Student: The target is the valyl-tRNA synthetase modifier from Muldoonvirus, and the sequence may be only one domain of it.
Target sequence: MVKIVLGTILGLSLAMPATAKIYDPVMEENLKIARMFCVENSDCVNLLALELDDAYRKGKRLQGSDRPWNLNVNRQTKELTTLCDTAPNKQVCNVYRMKLLERFIEGLDGL
The binder is a nanobody, numbered straight along its chain.
Starting binder sequence: QVQLQESGGGLVQPGGSLRLSCAASGTYNGVYVYGWYRQAPGKERELVASITLNGTGYYAESVEGRFTISRDNVKNTLYLQMNSLKPEDTAMYYCRDLFFDSWGQGTQVTVSS

Here is the predicted structure of the unmutated complex.
């Protein structure tokens, strides 16, 4: 049994809405990936999910471009080449770099 | 165990500026300092600013436009430039690492009118 209340009108008993969270499958996937790199740290998860989202959306914006798919991927791969050069943990950083590239490609492919 | 050391806090008048630093000590291939938090008396610790591996900064609404986060990846040192300081910025400021989920001891910022 669910009550809906509208909070501004006298005599009405409509519940109204708490702002419902919109399910966002793109952000859910970003969060899933981010959790692979963050140990019980929700701020870490949120931060990396935002970076993964930027990668996905960059790919998505190029989906209709005149540039061939392979050139878009090669350019993005080159832009990420130096990401981990100064990382304190290069092995973990390189796995994350590959996830960023994969996320870009998923955006480019419309997945 | 990783030790994080904040510095650069102090007493400043409203409108003033401070620059906080956070450095890691010891052998630390896994340490990656990513965020600044603050805790005012009687309040929960809150995220103030964070920075992605690519260097994009994100800010709490209360400090956006006044604070700037940056990181020296070679030294693994995190910075917070705080401009136009207000009394409500008074708090203990902490840095936090990404992979070991460690905190520093904090540096006090006091903005008094």
């Amino acid at each position: 049994m669910v009550k809906i209340v509208l909070g501004t009108i006298l005599g009405l008993s409509l519940a109204m809405p708490a702002t419902a969270k919109i399910y966002d499958p793109v952000m859910e996937e970003n969060l899933k990936i981010a959790r692979m790199f963050c140990v019980e740290n929700s701020d870490c998860v949120n931060l990396l999910a935002l970076e993964l989202d930027d990668a996905y959306r960059k790919g998505k914006r190029l989906q209709g471009s005149d540039r061939p798919w392979n050139l878009n991927v090669n350019r993005q791969t080159k832009e990420l080449t130096t990401l981990c050069d100064t990382a304190p943990n290069k092995q973990v950083c390189n796995v994350y770099r590959m996830k960023l590239l994969e996320r870009f490609i998923e955006g480019l492919d419309g997945l | 165990q990783v030790q994080l050391q904040e510095s650069g806090g102090g007493l400043v008048q409203p409108g003033g500026s401070l620059r906080l630093s956070c450095a890691a000590s010891g052998t630390y291939n896994g340490v990656y300092v990513y965020g600044w938090y603050r805790q005012a008396p009687g309040k929960e610790r809150e995220l103030v600013a964070s920075i992605t591996l690519n260097g994009t900064g994100y800010y709490a609404e209360s400090v956006e436009g006044r604070f700037t986060i940056s990181r020296d990846n070679v030294k693994n040192t995190l910075y917070l430039q705080m401009n136009s300081l207000k009394p409500e910025d008074t708090a203990m400021y902490y840095c936090r690492d990404l992979f070991f989920d460690s905190w520093g001891q904090g540096t006090q910022v006091t903005v008094s009118s």
Its structures and its gains or losses in binding are all computed, from a model that scores predicted interfaces; none is measured.

Student: The first candidate pairs T56R in CDR2 with F99V in CDR3. Is the pair expected to be affinity-enhancing or affinity-reducing?

Tutor: Expected to be enhancing, so both swaps go into the current lead. T56 has no steady contact with the target, while R56 forms a salt bridge with the target's D54, a natural match of opposite charges. F99 packs on the target's F37 and V92; the smaller V99 only grazes F37, V39 and C44. The binder also shifts, and its V31 now packs on the target's Y96. The swaps come together, so neither can claim the gain.

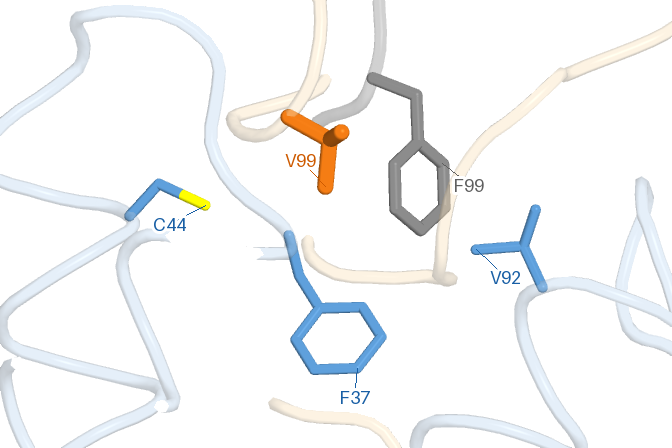
F99V, with the old side chain in gray, the new one in orange and the target's F37, C44 and V92 in blue. The close-ups each come from a single predicted structure, whose polar contacts are dashed; the text counts only contacts that most of the models share.

Student: Next is L98Y, also in CDR3. Can you tell me whether it improves or worsens binding to the target?

Tutor: It worsens it, by a large margin in the prediction, so L98 stays. That leucine packs on the target's C44, and its backbone hydrogen-bonds to N41. The model can't place Y98 with any confidence, so its contacts can't be read. A likely reason is size: tyrosine is bulkier than leucine and may not fit the same spot.

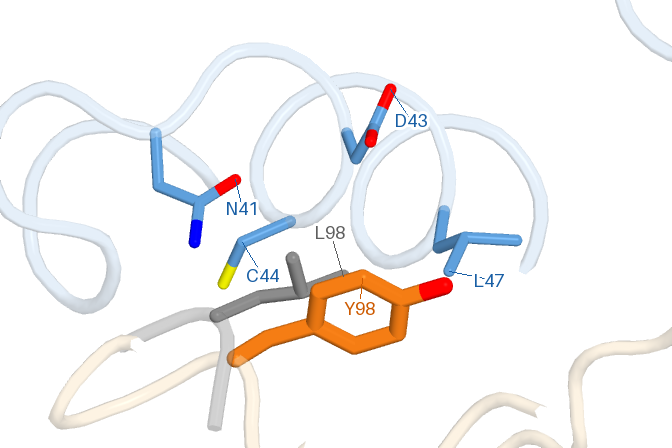
L98Y beside the target's N41, D43, C44 and L47.

Student: Now Y28N in CDR1 together with L53K in CDR2. Is it true, as my colleague thinks, that this variant binds the target more poorly than the current lead?

Tutor: Yes, your colleague is right as far as the model goes, and the predicted drop is large. In the current lead, Y28 packs on the target's P88, and L53 packs on L83, C93 and Y96. Neither replacement gets a trustworthy position. Both swaps put a polar side chain where a largely nonpolar one was packing, which probably hurts, but the pair can't tell us which matters more. Both are dropped.

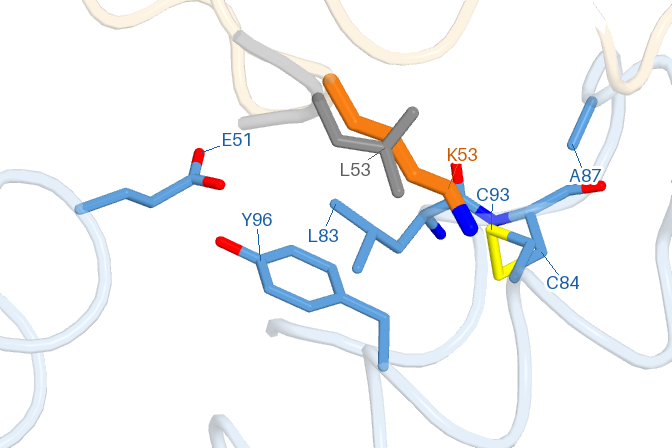
L53K laid onto the earlier design's pose, with the target's E51, L83, C84, A87, C93 and Y96.

Student: Back to CDR3 for V99N. Does it improve complementarity at the interface with the target?

Tutor: No, binding is predicted to worsen, and V99 is kept. The valine makes only light contact with the target's F37, V39 and C44. N99 touches those three just as lightly, plus C38 and N41, so counting neighbors would mislead us here. My inference is that a polar amide sits less comfortably than valine beside this mostly nonpolar patch.

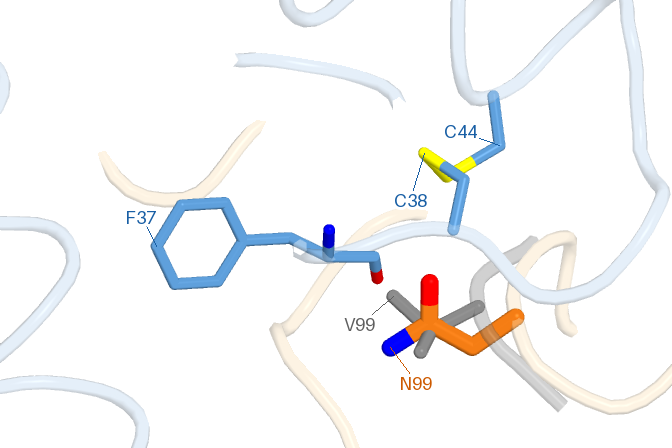
V99N beside the target's F37, C38 and C44.

Student: The next candidate carries N29L in CDR1 and N54K in CDR2. Say what the pair does to the interaction with the target.

Tutor: Nothing notable; the interaction is predicted to hold, and the current lead stays as it is. N29 hydrogen-bonds to the target's N89, and L29 still does so through its backbone. N54 packs on E51 and hydrogen-bonds to it through both side chain and backbone. K54 keeps the backbone bond and the packing, gives up the side-chain bond, and reaches L83 and L100. Those losses and gains may roughly cancel.

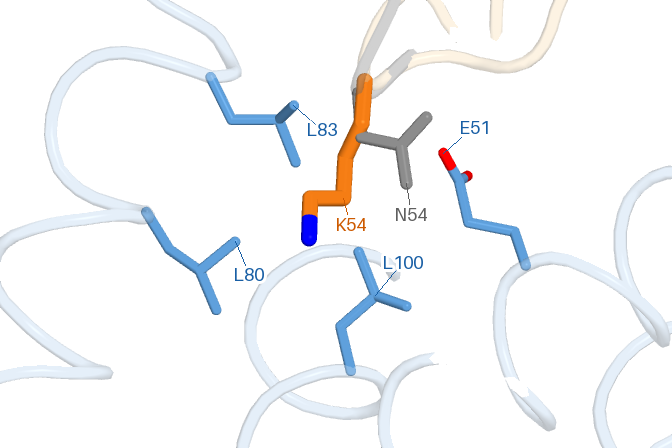
N54K beside the target's E51, L80, L83 and L100.

Student: Two more CDR2 swaps come together, S50D and T52S. Is this candidate expected to be affinity-enhancing or affinity-reducing?

Tutor: Expected to be reducing, so S50 and T52 remain. S50 packs on the target's L47. T52 packs on L47 and E51 and also hydrogen-bonds to E51. With both changed, the model is unsure where either new side chain goes. One plausible problem is the negative charge D50 brings close to the target's acidic E51, though T52S could share the blame.

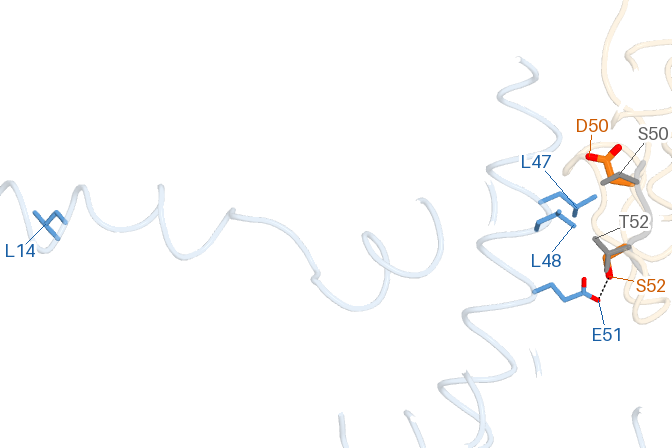
S50D and T52S beside the target's L14, L47, L48 and E51.

Student: N29D is tried alone this time. Can you tell me whether it improves or worsens binding to the target?

Tutor: Neither; it looks neutral in the prediction, and N29 stays for now. The asparagine's hydrogen bond to the target's N89 is replaced by one from D29's backbone. The binder shifts a little as well: V33 gains packing on L47, while N54 loses its packing on E51. Since the link to N89 survives without the side chain, what sits at 29 may matter little here.

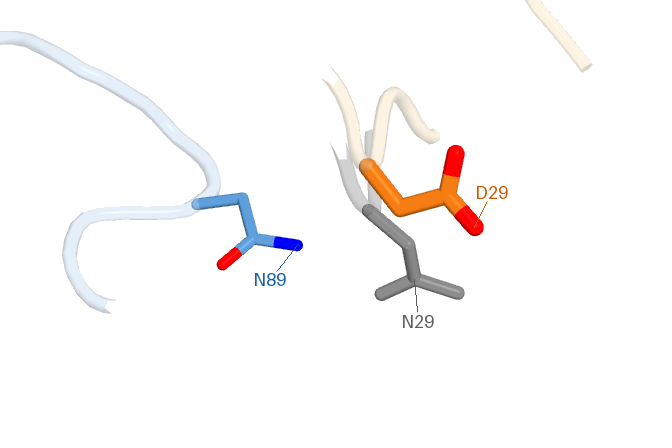
N29D beside the target's N89.

Student: Position 54 returns with N54R. Is it true, as my colleague thinks, that this variant binds the target more poorly than the current lead?

Tutor: No, it is predicted to bind more strongly, and R54 joins the current lead. N54 works only on the target's E51. R54 keeps the backbone hydrogen bond and the packing there, then extends to pack on L80 and L100 and form a salt bridge with E79. A long, positively charged side chain plausibly suits this acidic stretch. K54, tried earlier alongside N29L, showed no such salt bridge.

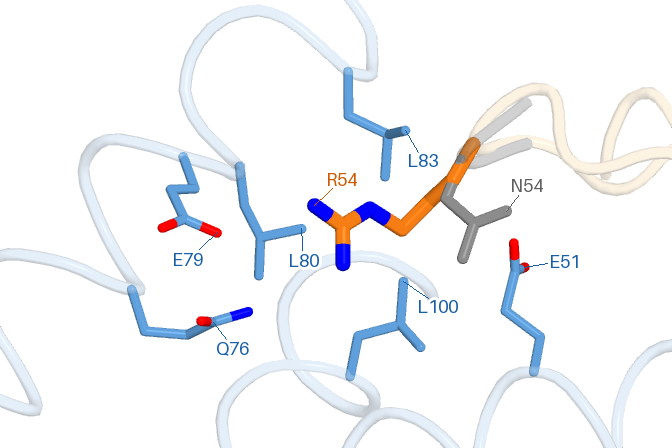
N54R beside the target's E51, Q76, E79, L80, L83 and L100.

Student: In CDR3, R96 becomes histidine. Does R96H improve complementarity at the interface with the target?

Tutor: No, binding is predicted to worsen a great deal, so R96 stays. The arginine forms a salt bridge with the target's D43; H96 hydrogen-bonds to N41 instead. Histidine is mostly uncharged at neutral pH, so it is probably a weaker partner for an aspartate. Other contacts go too: R54 loses its salt bridge with E79, and Y58 its hydrogen bond to D54.

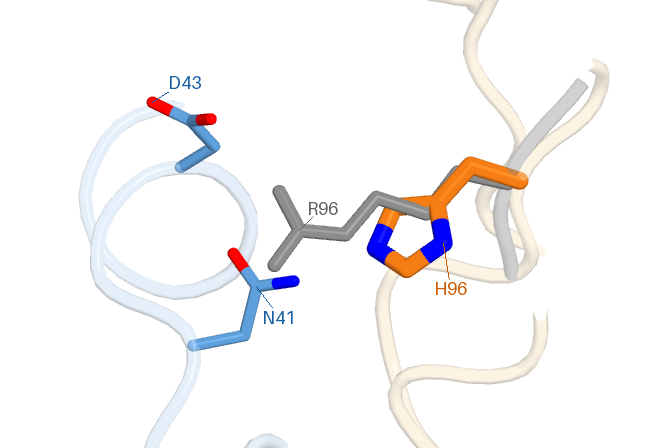
R96H beside the target's N41 and D43.

Student: Then L53P in CDR2. Say what it does to the interaction with the target.

Tutor: It is predicted to tighten the interaction, and P53 enters the current lead. L53 packs on the target's Y96; P53 does the same and adds L48, where the binder's V33 also gains packing. The compact, nonpolar proline seems to suit these neighbors. There is a cost, as R96 no longer shows its salt bridge with D43, yet the balance is still favorable.

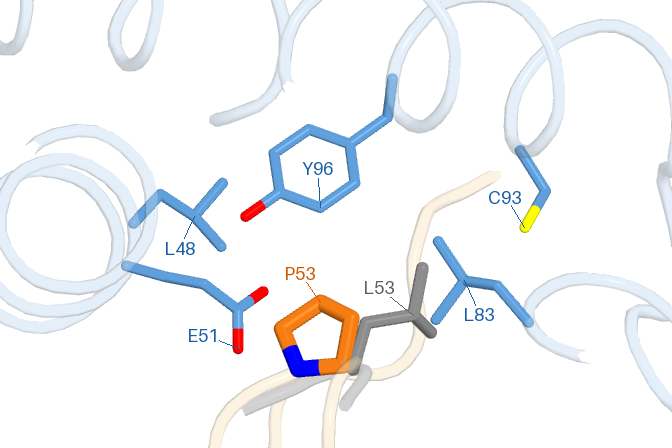
L53P beside the target's L48, E51, L83, C93 and Y96.

Student: T52Y puts an aromatic ring in CDR2. Is it expected to be affinity-enhancing or affinity-reducing?

Tutor: Expected to be strongly reducing, so T52 is retained. The threonine packs on the target's L47 and E51 and hydrogen-bonds to E51. The model finds no dependable position for Y52. Because this swap stands alone, the loss belongs to it, and the likeliest reason is that tyrosine is too big for a place that threonine fills.

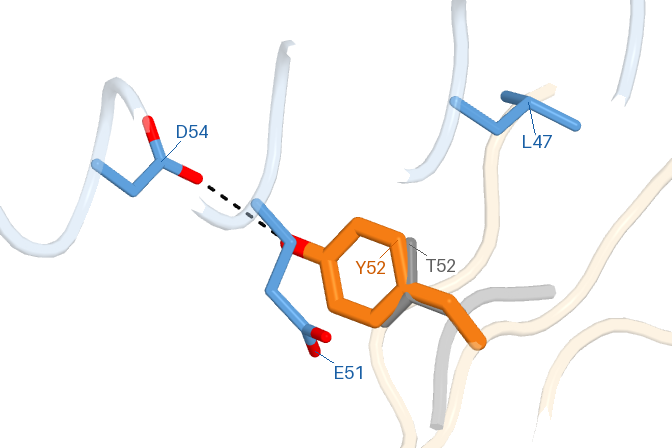
T52Y beside the target's L47, E51 and D54.

Student: This candidate combines I51S and Y58M, both in CDR2. Can you tell me whether it improves or worsens binding to the target?

Tutor: It is predicted to worsen it, and neither swap is kept. I51 only skims the target's L47, and S51 has no steady contact at all. Y58 packs on L47 and L50, and M58 does likewise. Away from the swaps, V31 loses its packing on F37. The local contacts hardly change, so they don't really account for the result, and the pair leaves the cause open.

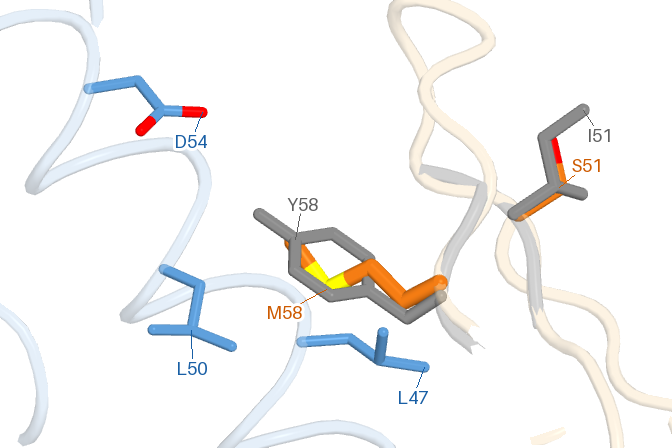
Y58M and I51S beside the target's L47, L50 and D54.

Student: Y28S in CDR1 now comes with P53I in CDR2. Is it true, as my colleague thinks, that this variant binds the target more poorly than the current lead?

Tutor: Yes, the model sides with your colleague, and the predicted loss is large. Y28 packs on the target's P88, while S28 merely brushes P88 and N89, perhaps because serine is so much smaller. I53 keeps P53's packing on Y96 but not on L48. R54 also loses its backbone hydrogen bond to E51 and its packing on L80. The two swaps can't be separated, and Y28 and P53 both stay.

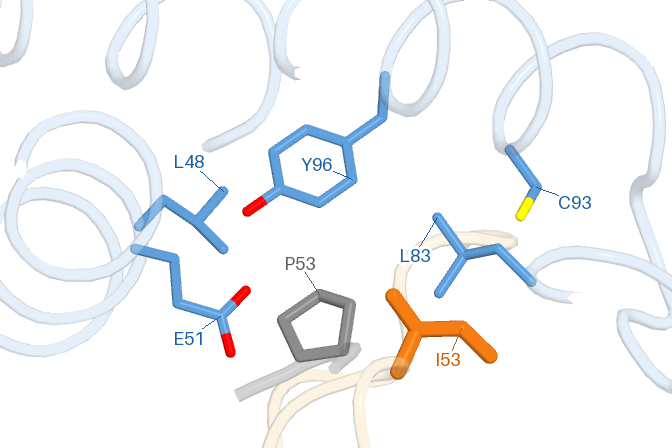
P53I beside the target's L48, E51, L83, C93 and Y96.

Student: R56L removes the charge at position 56. Does it improve complementarity at the interface with the target?

Tutor: No, binding is predicted to be essentially unchanged, and R56 stays. The arginine's salt bridge with the target's D54 disappears, leaving L56 lightly touching E51 and D54. Meanwhile R96 regains its salt bridge with D43, which may offset the loss, although R54 now sits near the target's K58, a like charge. So a visible salt bridge isn't always one the design depends on.

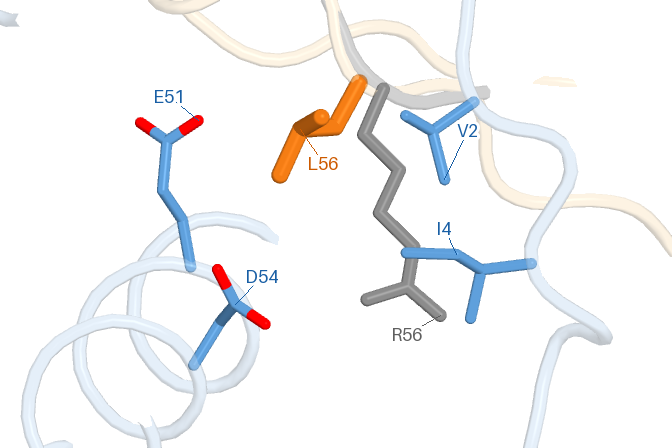
R56L beside the target's V2, I4, E51 and D54.

Student: V31S in CDR1 is combined with P53L, which brings back the starting leucine. Say what the pair does to the interaction with the target.

Tutor: It is predicted to loosen the interaction severely, so V31 and P53 remain. V31 packs on the target's F37, L48 and Y96, whereas S31 has no steady contact. L53 still packs on Y96 and swaps L48 for L83. Trading nonpolar valine for small, polar serine in a nonpolar pocket is a likely contributor, but P53L may add to the harm.

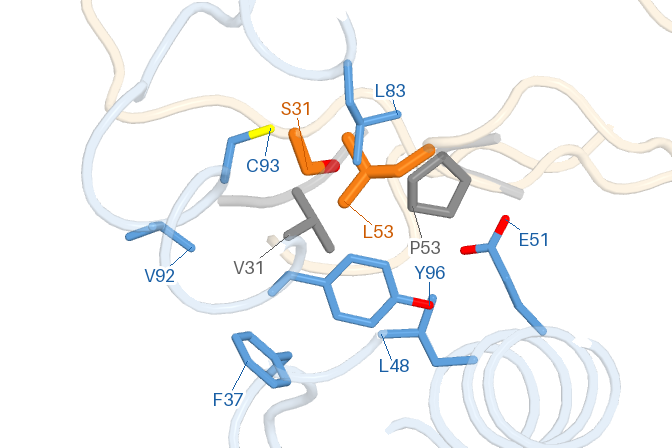
V31S and P53L beside the target's F37, L48, E51, L83, V92, C93 and Y96.

Student: T52R and R54N effectively move an arginine along CDR2. Is this candidate expected to be affinity-enhancing or affinity-reducing?

Tutor: Expected to be reducing, and by a lot; both swaps are dropped. T52 gives up its packing on the target's L47 and E51 and its hydrogen bond to E51. R54 gives up its salt bridge with E79 and its packing on E51, L80 and L100. Neither new side chain is placed reliably. Arginine may simply be too large at 52, though losing R54 could matter as much.

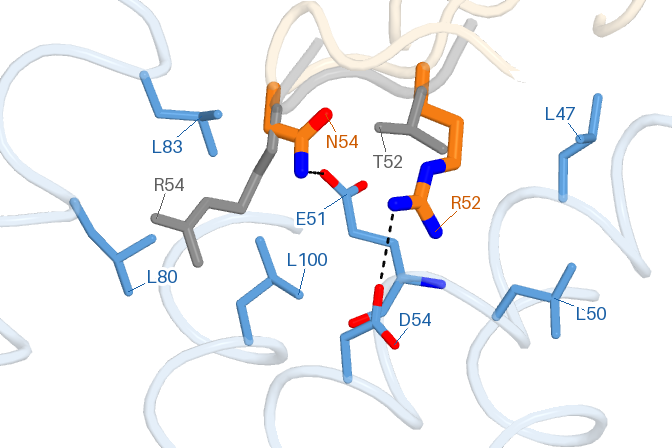
T52R and R54N beside the target's L47, L50, E51, D54, L80, L83 and L100.

Student: Next, Y58R in CDR2 is paired with R96Y in CDR3. Can you tell me whether they improve or worsen binding to the target?

Tutor: They are predicted to worsen it greatly, so Y58 and R96 stay. Y58 packs on the target's L47 and L50; R58 keeps only L50 but gains a salt bridge with D54. R96, lightly touching N41 and D43 in the current lead, becomes a tyrosine hydrogen-bonded to N41. L98's backbone bond to N41 and T52's packing on E51 are lost. Perhaps the new charge at 58 can't replace an aromatic ring against leucines, but the pair doesn't isolate that.

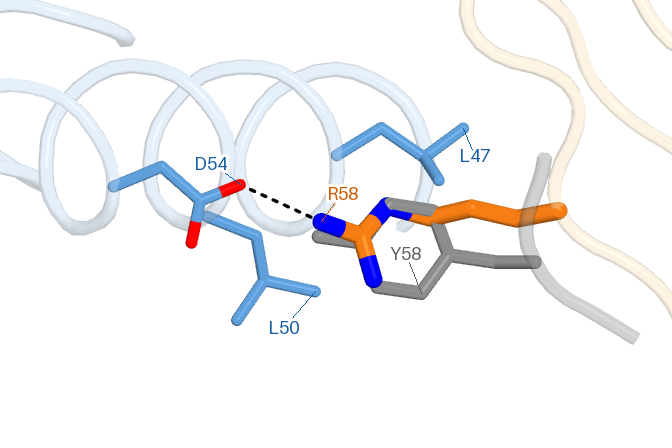
Y58R beside the target's L47, L50 and D54.

Student: N29D reappears, now with D101G in CDR3. Is it true, as my colleague thinks, that this variant binds the target more poorly than the current lead?

Tutor: No, it is predicted to bind more strongly, and both swaps are carried forward. D29 grazes the target's N89 and V92 just as N29 does, and G101 grazes N41 just as D101 does. The one new feature is a backbone-to-backbone hydrogen bond between V99 and the target's V39. N29D alone looked neutral in an earlier lead, which hints that D101G or the combination matters, but D101G is never tested alone and the contacts don't settle it.

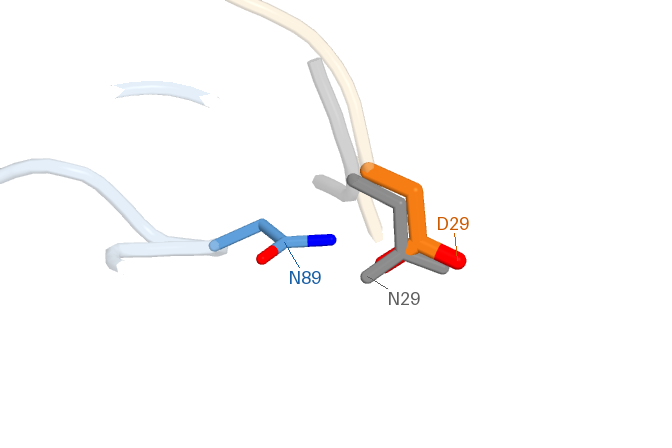
N29D beside the target's N89.

Student: Which design is best overall, then?

Tutor: This last one, predicted to bind far more strongly than the start. It carries T56R, F99V, N54R, L53P, N29D and D101G.
Best design sequence: QVQLQESGGGLVQPGGSLRLSCAASGTYDGVYVYGWYRQAPGKERELVASITPRGRGYYAESVEGRFTISRDNVKNTLYLQMNSLKPEDTAMYYCRDLVFGSWGQGTQVTVSS

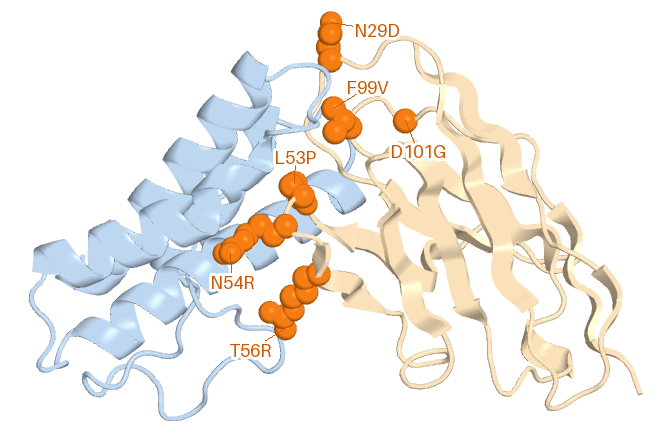
The whole complex, target in pale blue and binder in pale orange, with the side chains that differ from the start as orange spheres.

Student: What does this target want from a binder?

Tutor: The predictions favor nonpolar side chains against its nonpolar surface: leucine at 98, valine at 99, and probably valine at 31 and proline at 53, near F37, C44, L48 and Y96. They favor positive charge near its acidic residues. R54 has the clearest case, reaching E79, and R96 faces D43, where histidine fares much worse. R56 is optional, since leucine does about as well.

At 52, keep threonine, which fits between L47 and E51; tyrosine there is predicted to be very costly. Tyrosines at 28, against P88, and at 58, against L47 and L50, look worth keeping, as does S50, but their replacements were only tried in pairs, so that advice is softer. Position 29 tolerates change, and the benefit of G101 remains unproven on its own.

What to avoid, then, is bulk at 52 or 98, a polar side chain at 99, and the loss of arginine at 96. Whether any of these designs really binds is still unknown.